# Design review: a nanobody against a phage single-stranded DNA-binding protein

A tyrosine on a loop, beside a surface built mostly of β-strands, was the landmark of this site on the single-stranded DNA-binding protein of an unclassified Caudoviricetes phage. The binder was a 125-residue nanobody. All structures and binding effects described here came from prediction, and none was measured.

Target sequence: MAMPTISGSNATVFGGKDQELKYDVGQYGAYVLFNLGMQKAKKDQYGEWETTAKTTIKAAAYGELAEFIKDNIQHLDKVDFTAEMTGVDLWEGKDGTQANIQVKILTIGAPFRKKEDSGY

Starting nanobody: QVQLVESGGGSVQAGGSLRLSCVASGDISGILVMGWFRQAPGKEREGVAALFPSDGTTYYADSVKGRFTVSLDNAKNTVYLQMNSLKPEDTALYYCAAYKLGSGGPLSLDLEFYWGQGTQVTVSA

This is the structural model for those sequences.
């Protein structure tokens, strides 16, 4: 049975408390854990940017994909991704109960950039 | 918290079959992997078989490939281990296990690992 899929573009990768992605090798192979941050913004009537939505997704990847992420993606990198929903992290933050979607990564990589933006 | 309860262990002669069951309850949303470990006397605990509920992908230890099958009944939140062509070397305490992304928000990046109490499988020659 297929689980719901979601996709995101230009998401920011975040590590945990140590600002690193969590990589390890378990009994069933490698895994990597990290967060994906995304926000939407709009200009207000004065031309200033205002964030209108913000979300954080807790993500896991396994196997060869975990190895690729460990070797190529780090804290604060930008990525495009597709993922399957696996659950929700309900936790108590300073502002009360928070809910964050949990996902299993299917695809992940660098977002498109125009050539002049690369500075080379 | 996730609770895992195994059943189906017992004694069987070599060549026989057993089917283990593991019922998951509690906060079971977000379970990434369900599967089976085993521990024989004097040996380290080893992974036997696992299943990813999201896409049905399975993994098996080489020693059980072709003989054991892991499956999931989502409606009952139950993972099964069908064990065929059993050998004396399969004698062990079999544990159900589940991996879940840890709670505690974005700063907490860990897997939460849950175990059942185990069910004994004994295979006599």
């Amino acid at each position: 049975m297929a689980m719901p899929t979601i996709s995101g573009s230009n998401a920011t990768v975040f590590g945990g408390k140590d600002q690193e992605l969590k990589y390890d090798v378990g009994q069933y192979g490698a895994y990597v854990l990290f967060n994906l941050g995304m926000q939407k913004a709009k200009k207000d009537q004065y031309g200033e940017w205002e964030t209108t939505a913000k979300t954080t997704i807790k993500a896991a990847a396994y196997g060869e994909l975990a190895e690729f992420i460990k070797d190529n993606i780090q804290h604060l990198d930008k990525v495009d991704f597709t993922a399957e929903m696996t659950g929700v992290d309900l936790w108590e933050g300073k502002d009360g109960t928070q809910a964050n979607i949990q996902v299993k990564i299917l695809t992940i990589g660098a977002p498109f950039r125009k050539k002049e933006d690369s500075g080379y | 918290q996730v609770q895992l309860v195994e059943s189906g262990g017992g004694s069987v002669q070599a060549g026989g079959s057993l089917r283990l069951s593991c019922v998951a309850s509690g906060d079971i949303s977000g379970i990434l992997v369900m599967g089976w470990f085993r521990q024989a006397p004097g040996k380290e605990r080893e992974g036997v078989a696992a299943l990813f509920p999201s896409d049905g992908t399975t993994y098996y230890a080489d020693s059980v490939k072709g003989r054991f099958t892991v499956s999931l009944d989502n409606a009952k939140n139950t993972v099964y281990l069908q064990m065929n062509s059993l050998k004396p070397e399969d004698t062990a305490l079999y544990y159900c296990a589940a991996y879940k992304l840890g709670s505690g928000g974005p700063l907490s990046l860990d897997l939460e690992f849950y175990w059942g109490q185990g069910t004994q499988v004994t295979v006599s020659a």

Numbering is sequential along each chain and follows no antibody scheme. At the start, the loop tyrosine, target Tyr28, lay against binder Val33, Phe37, Ala50 and Tyr99. The binder's CDR2 loop met target Tyr62, Glu84 and Lys104, while CDR3 stretched across the strands around target Lys58. Each round made substitutions in the working design, meaning the best binder so far.

## Round 1: Gly30→Ser and Ser54→Ala

In CDR1, Gly30 grazed target Thr86, Gly87 and Gln102; in CDR2, Ser54 hydrogen-bonded to target Glu84. Predicted affinity decreased relative to the starting design, which was kept. No reliable pose emerged, so neither the missing hydroxyl nor the replaced glycine could be singled out.

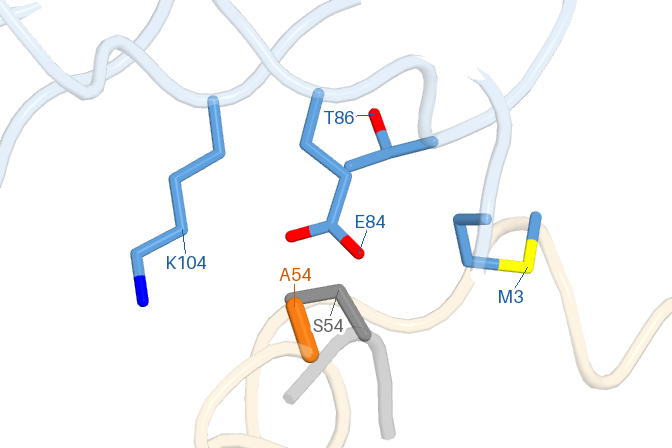
Ser54→Ala near target Glu84, Thr86 and Lys104, with the old side chain gray, the new one orange and target residues blue. The close-ups each come from a single predicted structure, whose polar contacts are dashed; the text goes by what most predictions agree on, which may be fewer bonds.

## Round 2: Leu107→Gly

Leu107 in CDR3 rested against target Lys17, and their backbones shared a hydrogen bond. With glycine, the binder was predicted to bind about as tightly, and the substitution was not adopted. The backbone bond survived, and hydrogen bonds appeared from binder Ser103 to target Asp89 and from binder Gly104 to target Lys58 and Asn100. The leucine side chain seemed dispensable, or these bonds offset its loss.

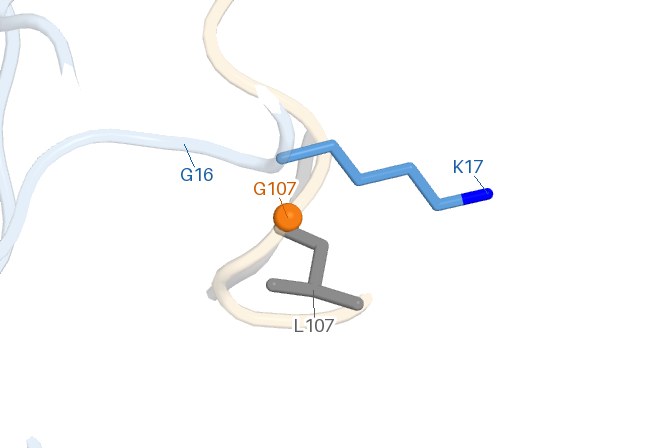
Leu107→Gly beside target Gly16 and Lys17.

## Round 3: Leu107→Glu and Leu111→Trp

Leu107 again started against target Lys17, while Leu111, also in CDR3, touched target Tyr31 and Leu33. The computed verdict was essentially unchanged binding, so the working design stood. Both replacements kept those contacts, amid some rearranged hydrogen bonds elsewhere. Glutamate formed no salt bridge with the lysine and tryptophan found no new partner, which may explain the lack of gain.

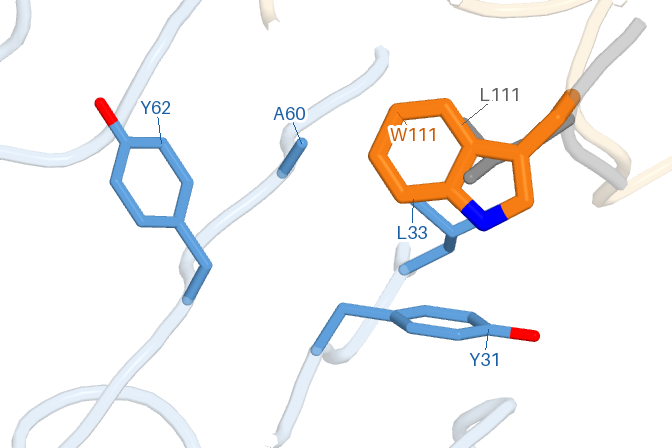
Leu111→Trp with target Tyr31, Leu33, Ala60 and Tyr62.

## Round 4: Tyr99→His

Tyr99, at the start of CDR3, leaned on target Tyr28. Our calculations indicated that histidine strongly favored complex formation, and it entered the working design. His99 hydrogen-bonded to target Tyr62. Binder Leu109 also reached target Lys22, while binder Ala49 lost its backbone bond to target Tyr28. The smaller ring probably placed a nitrogen where it could pair with the hydroxyl of target Tyr62.

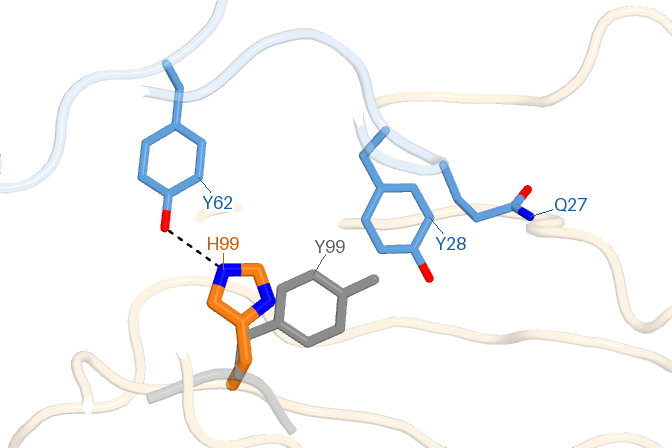
Tyr99→His among target Gln27, Tyr28 and Tyr62.

## Round 5: Gly104→Asp

The backbone of Gly104 in CDR3 hydrogen-bonded to target Asp89. Predicted affinity fell sharply against the working design, and glycine stayed. Asp104 lost that bond and only brushed target Lys58 and Asp89. A carboxylate near another acid was probably unfavorable, and the loop may also have needed glycine's backbone freedom.

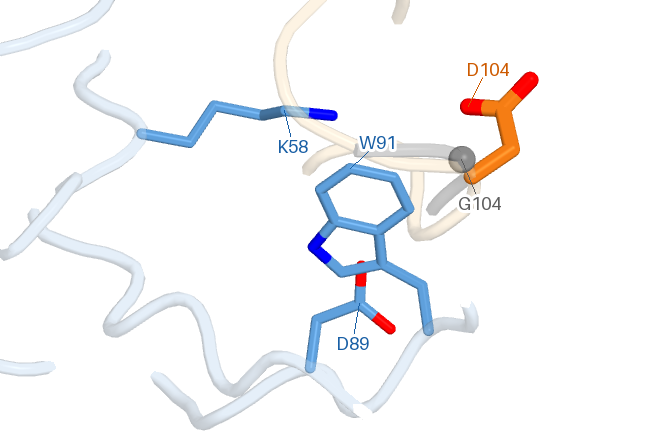
Gly104→Asp near target Lys58, Asp89 and Trp91.

## Round 6: Phe52→Leu and Leu101→Trp

Phe52 in CDR2 lay against target Tyr62 and Lys104; Leu101 in CDR3 covered target Leu33, Lys58, Ala59, Ala60 and Gln102. With this pair, the modelled binder bound far less tightly, and both were dropped. Leu52 kept the same partners, but Trp101 lost target Ala60, and hydrogen bonds from binder Ser54 and Gly102 disappeared. Lost aromatic surface at 52 or excess bulk at 101 could have been responsible.

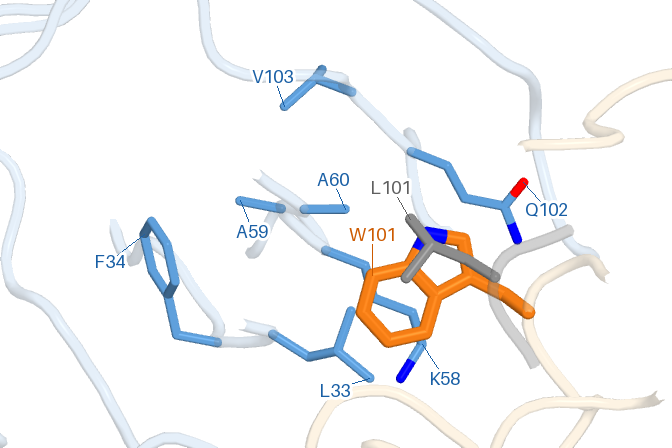
Leu101→Trp with target Leu33, Lys58, Ala59, Ala60 and Gln102.

## Round 7: Leu32→Ile and Gly102→Thr

Leu32 in CDR1 touched target Tyr62 and Thr86, and the backbone of Gly102 in CDR3 bonded to target Lys58. The predicted verdict was little change in binding, and neither was retained. Ile32 kept only target Tyr62, and some CDR3 packing was lost. Thr102 preserved the backbone bond, suggesting that this contact did not require glycine.

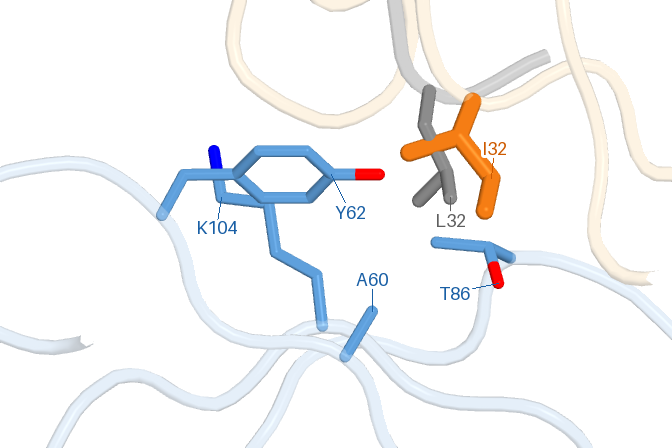
Leu32→Ile near target Ala60, Tyr62 and Thr86.

## Round 8: Phe52→Trp and Leu107→Gly

Binder Phe52 contacted target Tyr62 and Lys104, and binder Leu107 contacted target Lys17. Calculations indicated that the substitutions favored complex formation, and both were carried forward. Trp52 kept phenylalanine's partners and also reached target Tyr28, while Gly107 came with the same extra CDR3 hydrogen bonds as in round 2. Since glycine alone had been neutral there, the broader aromatic ring was the likelier contributor, although it was never tested alone.

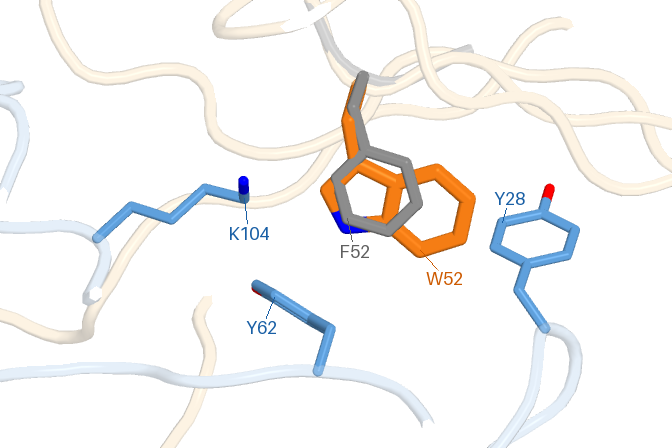
Phe52→Trp among target Tyr28, Tyr62 and Lys104.

## Round 9: Gly30→Lys and Leu32→Ala

Binder Gly30 now shared a backbone hydrogen bond with target Thr86, and binder Leu32 touched target Tyr62 and Thr86. Computed affinity decreased steeply, and the pair was discarded. Lys30 bonded instead to the backbone of target Val88, and Ala32 made no lasting contact. Binder His99 lost its bond to target Tyr62, and binder Trp52 left target Tyr28, suggesting that CDR1 helped position its neighbors.

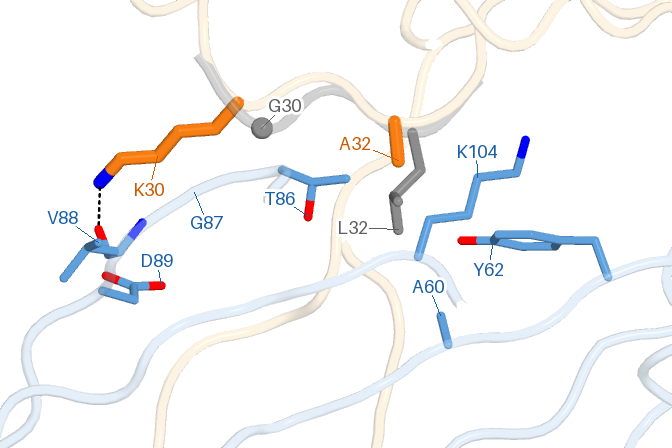
Gly30→Lys and Leu32→Ala with target Tyr62, Thr86 and Val88.

## Round 10: Gly30→Asn and Asp110→Pro

Binder Gly30 held its backbone bond to target Thr86, whereas Asp110 in CDR3 only skimmed target Leu33. With these substitutions, the binder was expected to bind much less tightly, and neither was kept. There was no dependable pose to explain why. Glycine may have mattered at 30, or proline's rigid backbone may have distorted CDR3.

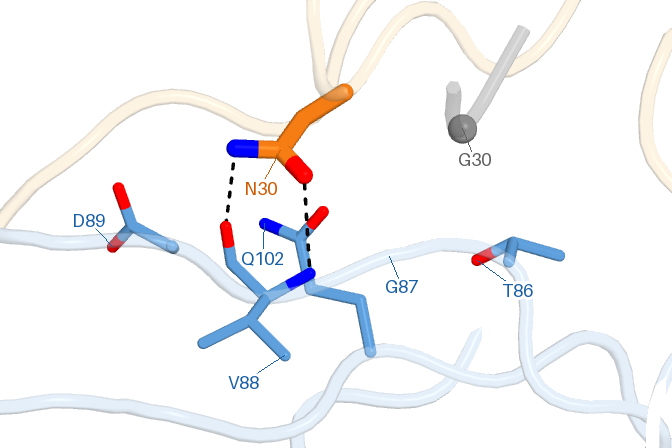
Gly30→Asn near target Thr86, Gly87 and Val88.

## Round 11: Gly102→Asp and Asp110→Glu

Binder Gly102 bonded through its backbone to target Lys58, and binder Asp110 lay at the edge of target Leu33. The modelled verdict was roughly unchanged binding, leaving the working design in place. Salt bridges formed from Asp102 to target Lys58 and from Glu110 to target Lys22, but binder Ser103 and Gly104 lost hydrogen bonds. Those losses, and the cost of stripping water from charges, plausibly cancelled the gain.

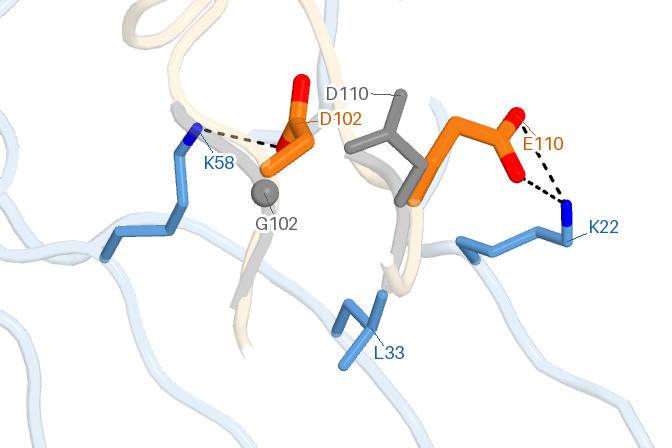
Gly102→Asp and Asp110→Glu with target Lys22, Leu33 and Lys58.

## Round 12: Tyr59→Met and Pro106→Ile

Tyr59 in CDR2 touched target Tyr28. Pro106 in CDR3 sat against target Thr56 and Trp91, its backbone bonded to target Asn35. Our calculations indicated that the pair disfavored complex formation, and it was set aside. Met59 still reached the tyrosine, while Ile106 kept the bond but packed against target Asn35 in place of Trp91. Losing proline's rigidity or its fit against the indole may have mattered, as may losing the ring at 59.

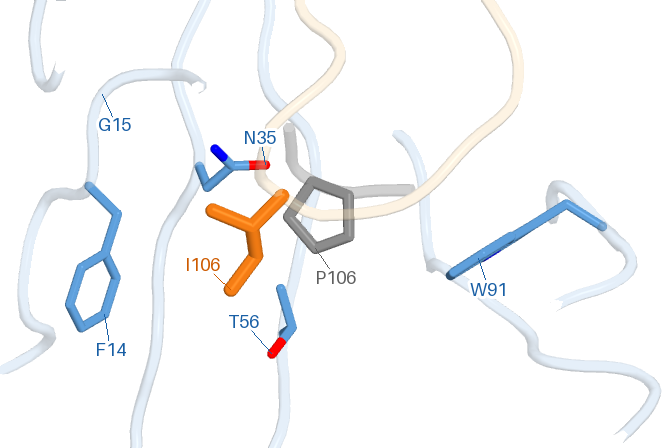
Pro106→Ile beside target Asn35, Thr56 and Trp91.

## Round 13: Val33→Leu and Leu101→Phe

Val33 in CDR1 touched target Tyr28 and Tyr62, and binder Leu101 covered the patch around target Ala59 and Ala60. Predicted affinity increased, and both substitutions joined the working design. Binder Leu33 kept only target Tyr28, and Phe101 held the patch apart from target Leu33. Binder His99 now also packed against target Tyr62, and binder Leu32 against target Ala60, though binder Phe37 and Trp52 left target Tyr28. The interface seemed to settle more snugly on the strands, but the credit could not be divided.

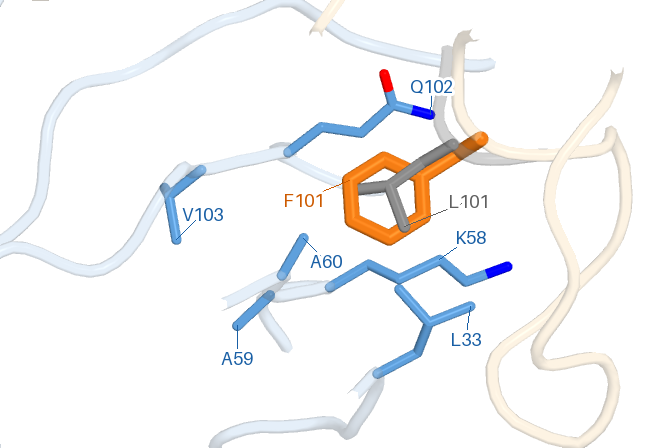
Leu101→Phe with target Lys58, Ala59, Ala60 and Gln102.

## Round 14: Pro53→Trp and His99→Ile

Pro53 in CDR2 had no persistent target contact, while binder His99 both hydrogen-bonded to and lay against target Tyr62. With both replaced, the binder was predicted to bind far less tightly, so neither was adopted. Neither new residue engaged the target steadily. Losing histidine's interactions was the simplest explanation, although removing proline could also have reshaped CDR2.

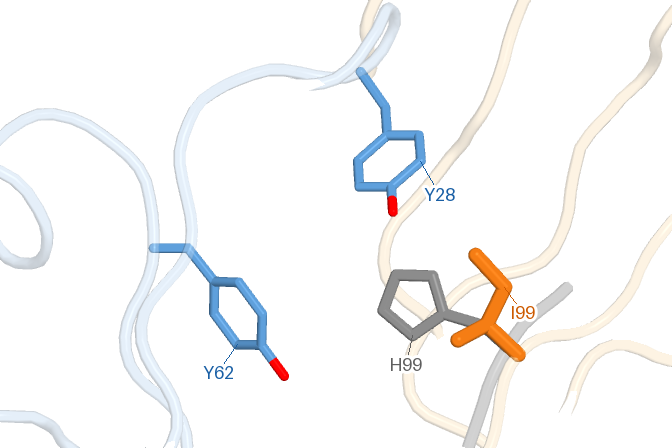
His99→Ile near target Tyr28 and Tyr62.

## Round 15: Ala50→Glu

Ala50 in CDR2 sat against target Tyr28. The computed verdict on glutamate was greatly reduced binding, and alanine remained. Glu50 still touched the tyrosine, but binder Trp36 lost its backbone bond to it and binder Tyr59 lost its packing. Despite new contacts elsewhere, a longer, charged side chain apparently suited this close-packed spot poorly.

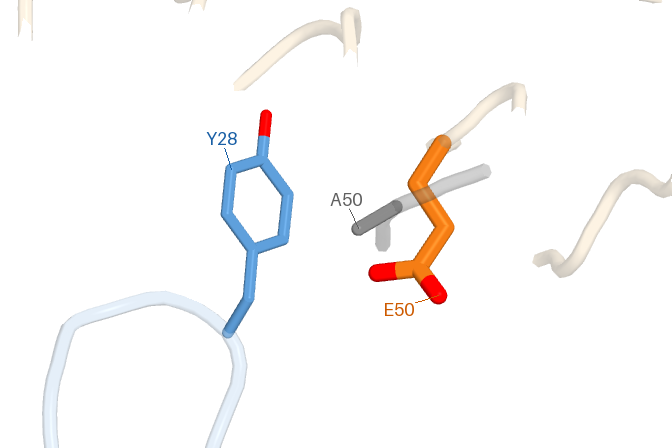
Ala50→Glu beside target Tyr28.

## Round 16: Trp52→Leu and Phe101→Trp

Binder Trp52 rested on target Tyr62 and Lys104, and binder Phe101 on target Lys58, Ala59, Ala60 and Gln102. Calculations indicated that the pair strongly disfavored complex formation, and it was dropped. Those partners all remained and Trp101 added target Leu33, but binder His99 stopped packing against target Tyr62. The contacts hardly explained so large a loss, which echoed round 6.

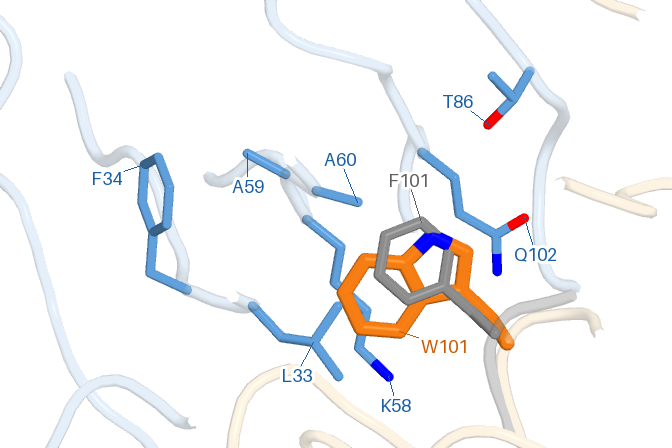
Phe101→Trp with target Leu33, Lys58, Ala60 and Gln102.

## Round 17: Leu33→Trp and Trp52→Leu

Binder Leu33 touched target Tyr28, and binder Trp52 met target Tyr62 and Lys104. Modelled affinity decreased greatly, and the working design stood. Trp33 added target Tyr62 and Leu52 kept both partners, so the contacts offered no clear cause. Leucine at 52 had accompanied a large predicted loss whenever it appeared, making it a suspect, though always alongside a bulky new tryptophan.

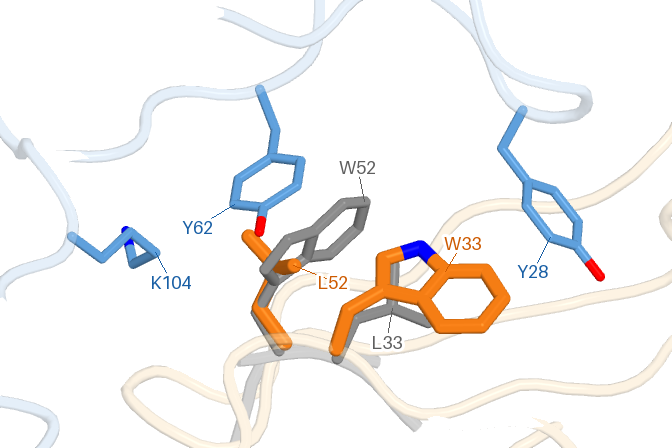
Trp52→Leu and Leu33→Trp among target Tyr28, Tyr62 and Lys104.

## Round 18: Gly35→Tyr and His99→Leu

Gly35 in CDR1 lightly touched target Tyr28, and binder His99 engaged target Tyr62. With these substitutions, the binder was expected to bind far less tightly, and both were rejected. No trustworthy pose was obtained. Leucine's side chain could not supply histidine's hydrogen bond, and tyrosine at 35 may have crowded target Tyr28.

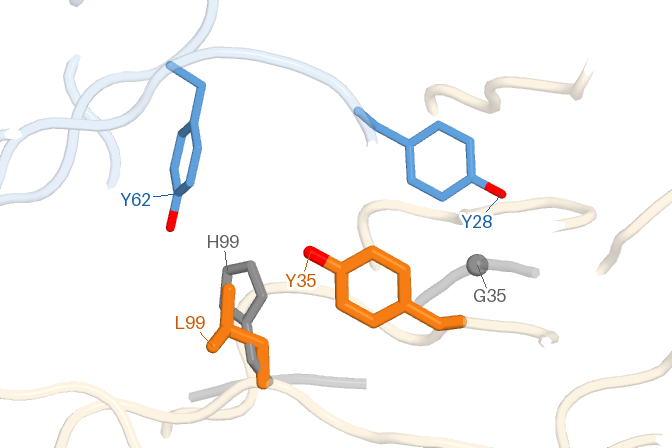
His99→Leu and Gly35→Tyr near target Tyr28 and Tyr62.

## The final design and the target's preferences

The best design came from round 13 and carried Val33→Leu, Phe52→Trp, Tyr99→His, Leu101→Phe and Leu107→Gly. Its predicted binding was far better than that of the start, and its interface was modelled with confidence.

Final nanobody: QVQLVESGGGSVQAGGSLRLSCVASGDISGILLMGWFRQAPGKEREGVAALWPSDGTTYYADSVKGRFTVSLDNAKNTVYLQMNSLKPEDTALYYCAAHKFGSGGPGSLDLEFYWGQGTQVTVSA

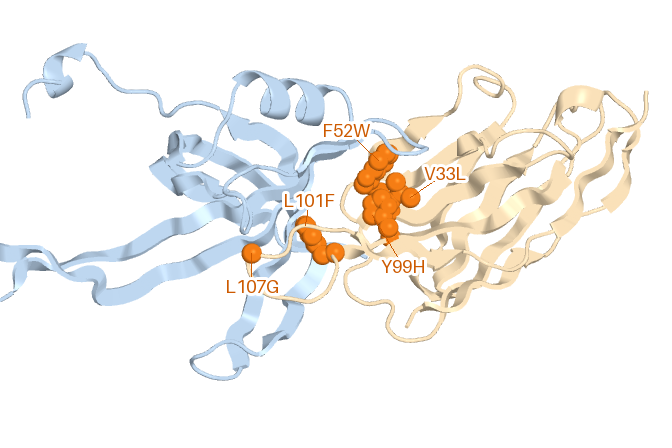
The final complex, with the target pale blue, the binder pale orange and side chains that differ from the start as orange spheres.

The predictions most clearly favored histidine at binder position 99, a compact ring able to hydrogen-bond to target Tyr62. Around it they favored tryptophan at 52 against target Tyr62 and Lys104, phenylalanine at 101 over target Ala59 and Ala60, and medium-sized aliphatic side chains at 32 and 33, although that evidence came from paired substitutions. Target Tyr28 appeared to need room, which binder Ala50 and perhaps Gly35 provided.

Much of the remaining interface ran through the binder's backbone, where the predictions favored keeping Gly104 and, less certainly, Gly30 and Pro106. Binder positions 102, 107 and 111 tolerated the replacements tried, and extra salt bridges brought no net predicted gain.

The clearest things to avoid were acidic side chains at binder positions 50 and 104. On paired evidence, the predictions also disfavored leucine at 52, tryptophan at 101 and aliphatic residues at 99.